# Reading the interface of a minibinder against a MurNAc-LAA domain

An isoleucine stands out from a helix on this target, offering a hydrophobic foothold among charged and polar neighbours. The target is a MurNAc-LAA domain-containing protein from a marine sediment metagenome, and the binder is a 76-residue miniprotein. Every structure and binding outcome here comes from computation, not experiment.

Target sequence: MENVWAIDPGHGGMISGIYQTFPDKMYQHPPMEPFYEGVFNRTIKDKLINRCNKIGIQVIDICPTELDVGLDERADIANIYYRQYPNLVGISLHSNAGKGTGFEVYTSVGETRSDKYAQILCKELKKRFPEIVFRQDTVDGDFDKEAHFYILKNTKCPWILPECLFFDNYEDYKKLIDPEFQDQYADTLVNFMLKSELVL

Starting binder: DELDEAERADLAEYRRRLRALADEPGPIRLVPVIVELSSGEQLALYFPESPAIEALREAGEPPTIAEALEAFRRWR

That isoleucine is target I80. In the starting model, the binder's first helix covers it with L18, L21 and A22. On the same binder helix, Y14 hydrogen-bonds to target E73, while R15 and R19 form salt bridges with target D72 and D76.

Binder I28, in a loop, meets target Q84, and L30, on the first strand, lies against target I77, I80 and Y81. Binder P32, I34, Q42, A44 and Y46, spread over the first and second strands, face the target loop running from I62 to V69. Each round applies a script-chosen substitution to the current lead, the best design so far.

## Round 1: T64S

T64S leaves predicted affinity essentially unchanged. This binder loop position makes no steady target contact as either threonine or serine, so the lost methyl group appears to matter little. The starting design remains the current lead.

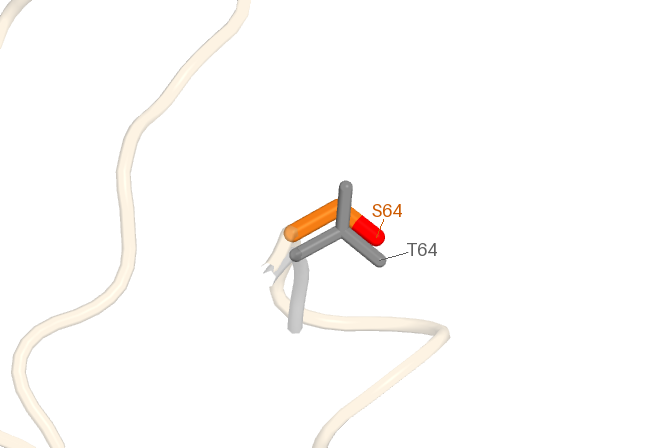
Binder T64S, with the old side chain gray and the new one orange; target residues, blue in these close-ups, are too distant to appear here. Here and below, any dashes link polar atoms that lie close in one sampled model; only those that persist from model to model count as bonds in the text.

## Round 2: L21V

With L21V, computed binding goes down sharply. Binder L21 reaches from the first helix to target I80, whereas the valine variant cannot be placed confidently on the target. Valine is shorter and less comfortable in a helix, so lost reach and a less stable helix are both plausible causes. Leucine stays.

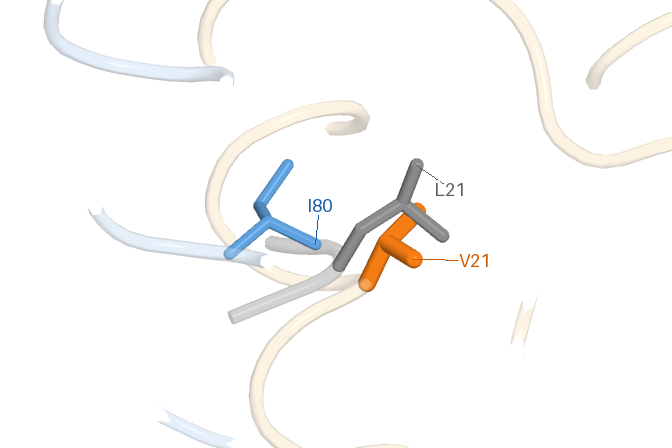
Binder L21V beside target I80.

## Round 3: I28L

The I28L variant is predicted to bind about as well as the current lead, and it is not adopted. Binder I28 rests against target Q84 and makes a backbone hydrogen bond to it, while leucine only grazes I80, Y81 and Q84. Elsewhere, binder E24 gains a backbone hydrogen bond to Q84, and L18 loses contact with target D76. The new bond may offset the losses.

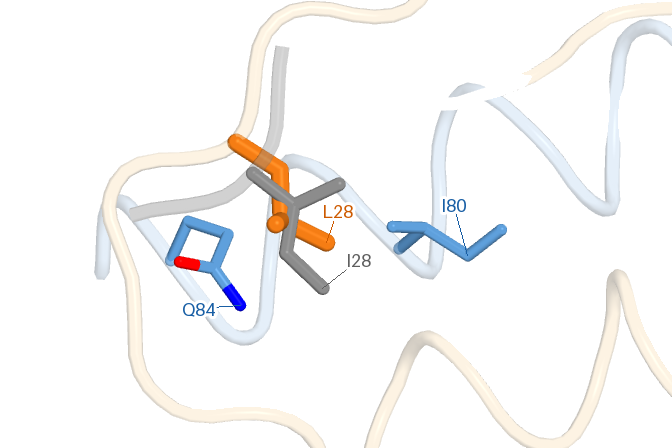
Binder I28L with target I80 and Q84.

## Round 4: F47V

Predicted affinity is higher with F47V, which becomes the current lead. Binder position 47 lies on the second strand, and neither side chain engages the target steadily. The interface actually loses the packing of binder Y14 on target E73 and of A44 on target T65, along with A22's backbone hydrogen bond to target R83. The contacts do not explain the gain.

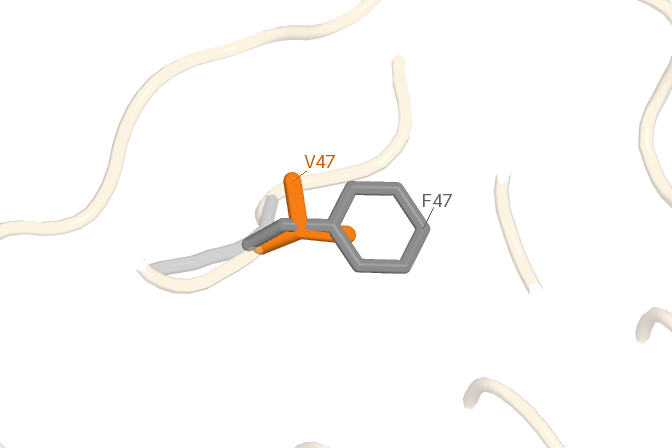
Binder F47V, with no target residue near enough to draw.

## Round 5: E24D

E24D gives a poorer predicted binder and is dropped. Either acid at this binder loop position only brushes target R83, but with aspartate, binder A22 no longer sits against target I80. The shorter side chain may alter the loop and shift the adjoining end of the helix.

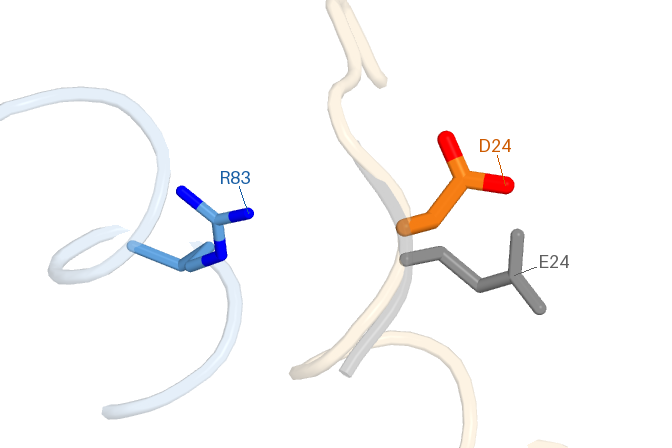
Binder E24D near target R83.

## Round 6: R17E

Computed binding goes down with R17E, so arginine is retained. Neither residue at this position in the binder's first helix holds a target contact, which suggests an indirect effect of reversing the charge.

Binder A22 and Y46 gain hydrogen bonds to target R83 and I62, respectively, and I28 settles against target Q84. Meanwhile, binder L18 comes away from target D76, and A22 from I80. The lost helix packing may count for more than the additions.

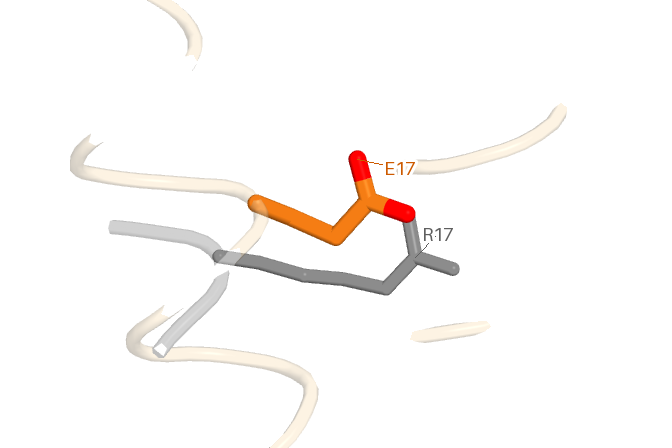
Binder R17E, with no target residue within drawing range.

## Round 7: A22L

The A22L variant is predicted to bind worse. Binder A22, near the end of the first helix, touches target I80. Leucine keeps that contact, reaches target N79 and makes a backbone hydrogen bond to R83, while binder Y14 regains its packing on target E73. These additions do not account for the decline, though a larger residue may fit awkwardly between the helices. Alanine is kept.

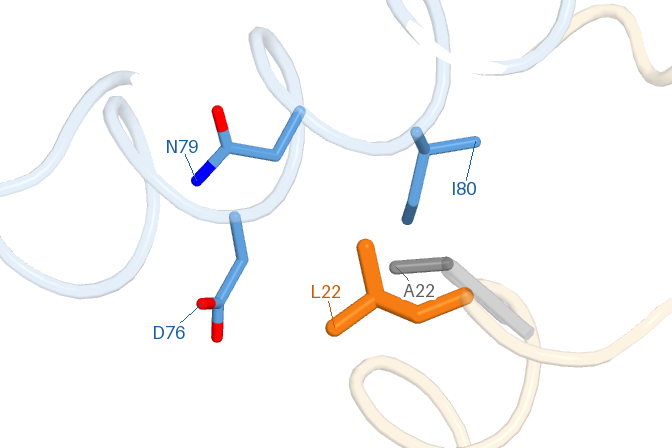
Binder A22L with target D76, N79 and I80.

## Round 8: Y46M

Y46M makes a far better predicted binder and joins F47V in the current lead. Before the change, binder Y46 extends from the second strand to target P64, V69 and I77. Methionine contacts only P64 and I77, but packing is gained around it: binder Y14 on target E73, P32 on target T65, and A44 on target L67.

A likely reading is that a flexible, nonpolar chain fits between the target's loop and helix better than a rigid aromatic ring, letting the neighbouring surfaces close together.

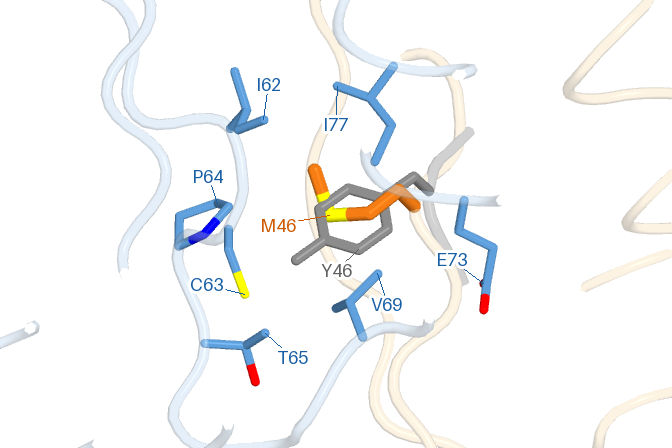
Binder Y46M among target I62, C63, P64, T65, V69, E73 and I77.

## Round 9: M46H

With M46H, predicted affinity is much lower. Histidine keeps methionine's contacts with target P64 and I77, adds packing and a hydrogen bond with Y81, and bonds to the backbone of target D61 and I62.

However, the whole pose shifts. Binder Y14 loses its hold on target E73, L18 trades target D76 for I77, and L21 and A22 pick up target R83 and D76, respectively. The new hydrogen bonds probably fail to repay the cost of burying a polar ring and displacing the helix. Methionine stays.

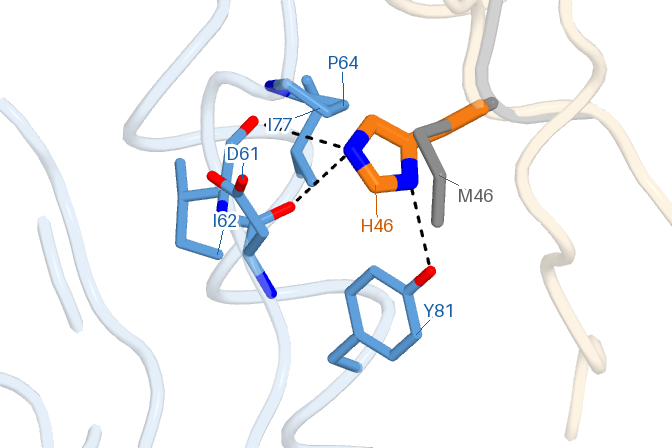
Binder M46H with target D61, I62, P64, I77 and Y81, the old binder superimposed on the new pose.

## Round 10: T64S

T64S, now tried alongside F47V+Y46M, leaves computed binding about level. Once again, neither side chain in this binder loop has a lasting contact with the target. The current lead keeps threonine.

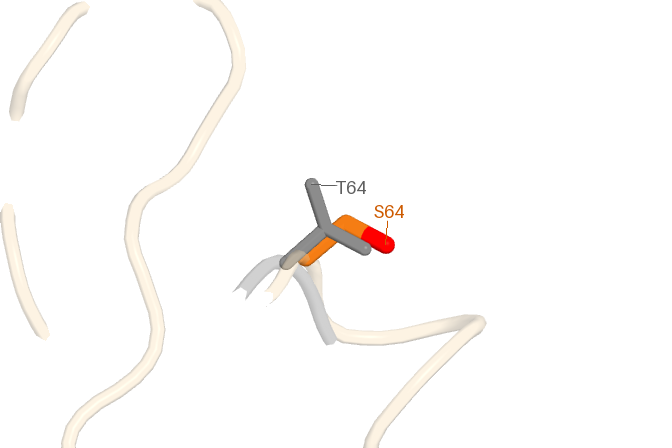
Binder T64S, with no target residue close enough to show.

## Round 11: A44L

A44L is predicted to bind far worse and is discarded. Binder A44, on the second strand, lies against target T65 and L67, and with leucine there is no reliable model of the complex. The strand probably runs so close to the target loop that little more than a methyl group fits.

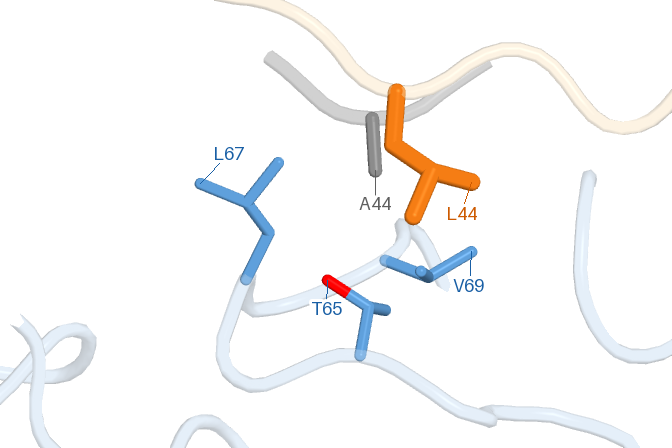
Binder A44L facing target T65, L67 and V69.

## Round 12: P32K

Computed binding falls steeply with P32K. Binder P32, on the first strand, nestles against target P64 and T65, whereas the lysine variant finds no convincing position on the target. Replacing a compact ring with a long, charged chain may sacrifice both the fit and the backbone restraint. Proline is retained.

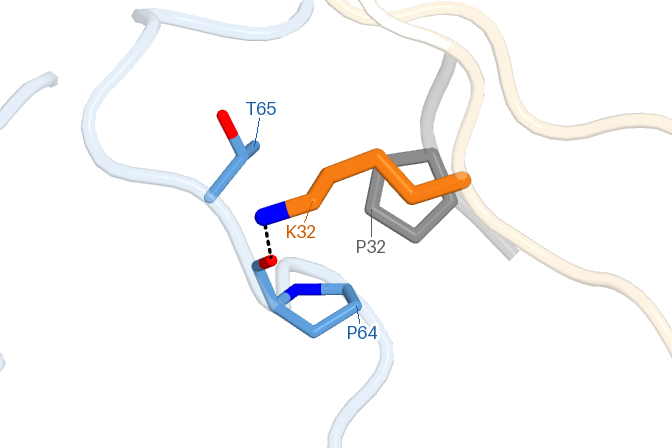
Binder P32K beside target P64 and T65.

## Round 13: A22H

Predicted affinity is lower for A22H, and the current lead stands. Histidine gives up alanine's contact with target I80 and lies against N79 and R83 instead, with a backbone hydrogen bond to R83. Since leucine kept I80 and still did worse, excess size is the simpler explanation for both results.

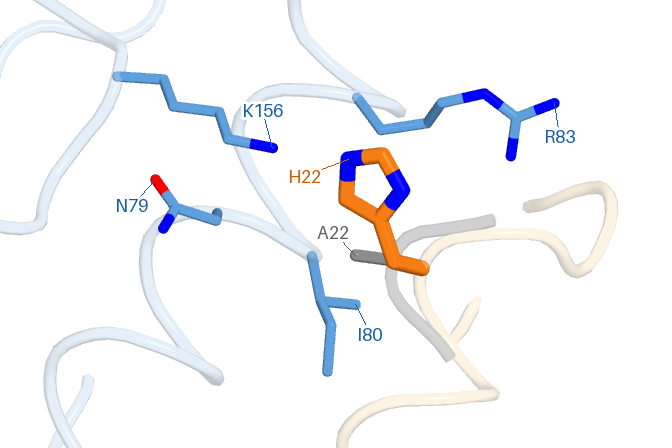
Binder A22H with target N79, I80, R83 and K156.

## Round 14: A44E

A44E yields a much poorer predicted binder and is not kept. Where alanine fits against target T65 and L67, glutamate leaves the binder's placement uncertain. A charge next to L67 may add a penalty, but neutral leucine also fared badly here, pointing to crowding as the shared problem.

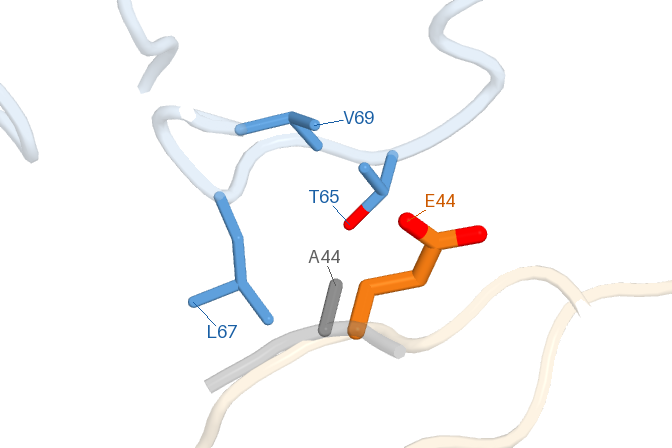
Binder A44E facing target T65, L67 and V69.

## Round 15: L30E

The L30E variant is predicted to bind much worse, so leucine remains. Binder L30 covers target I77, I80 and Y81 and makes a backbone hydrogen bond to Y81. With glutamate, no dependable pose emerges. The backbone could in principle still form that bond, so the likely cost is placing a carboxylate on a hydrophobic patch.

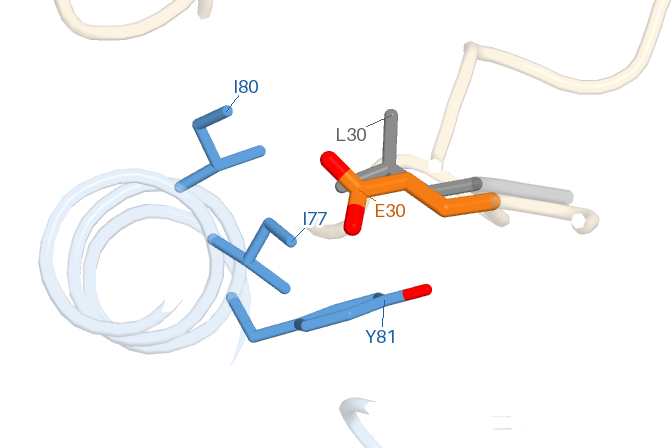
Binder L30E with target I77, I80 and Y81, the variant superimposed on the earlier design's pose.

## What the predictions favor

The best design overall carries F47V+Y46M. It is a far better predicted binder than the starting design, and its interface is modelled with confidence.

Final binder: DELDEAERADLAEYRRRLRALADEPGPIRLVPVIVELSSGEQLALMVPESPAIEALREAGEPPTIAEALEAFRRWR

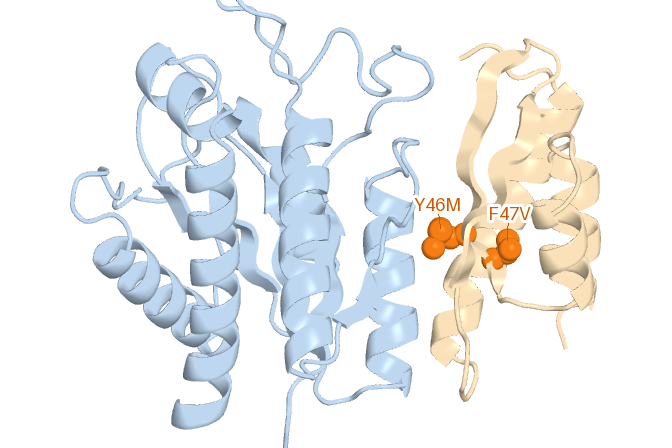
The final complex, with the target pale blue, the binder pale orange and the side chains changed by F47V+Y46M as orange spheres.

The predictions favor a hydrophobic centre over target I77, I80 and Y81, supplied by binder L18, L21 and L30. Next to it, position 46 does best with flexible, nonpolar methionine between target P64 and I77, ahead of tyrosine or histidine. Valine is preferred to phenylalanine at binder position 47, for reasons the contacts do not reveal.

Around that centre, compact binder residues are favored: A22 against target I80, P32 against P64 and T65, and A44 against T65 and L67. Binder I34 also covers target L67, and a polar edge pairs binder Y14, R15 and R19 with target E73, D72 and D76. These last binder positions, like L18, were never varied, so their value is inferred from the model alone.

The predictions argue against shortening binder L21, enlarging A22 or A44, and introducing charge at positions 30, 32 or 44. Even peripheral changes at binder R17 and E24 can disturb the helix's packing. Extra hydrogen bonds alone are a poor guide, since several variants gain them while predicted affinity falls. What this site appears to reward most is close nonpolar packing by side chains sized to the space available.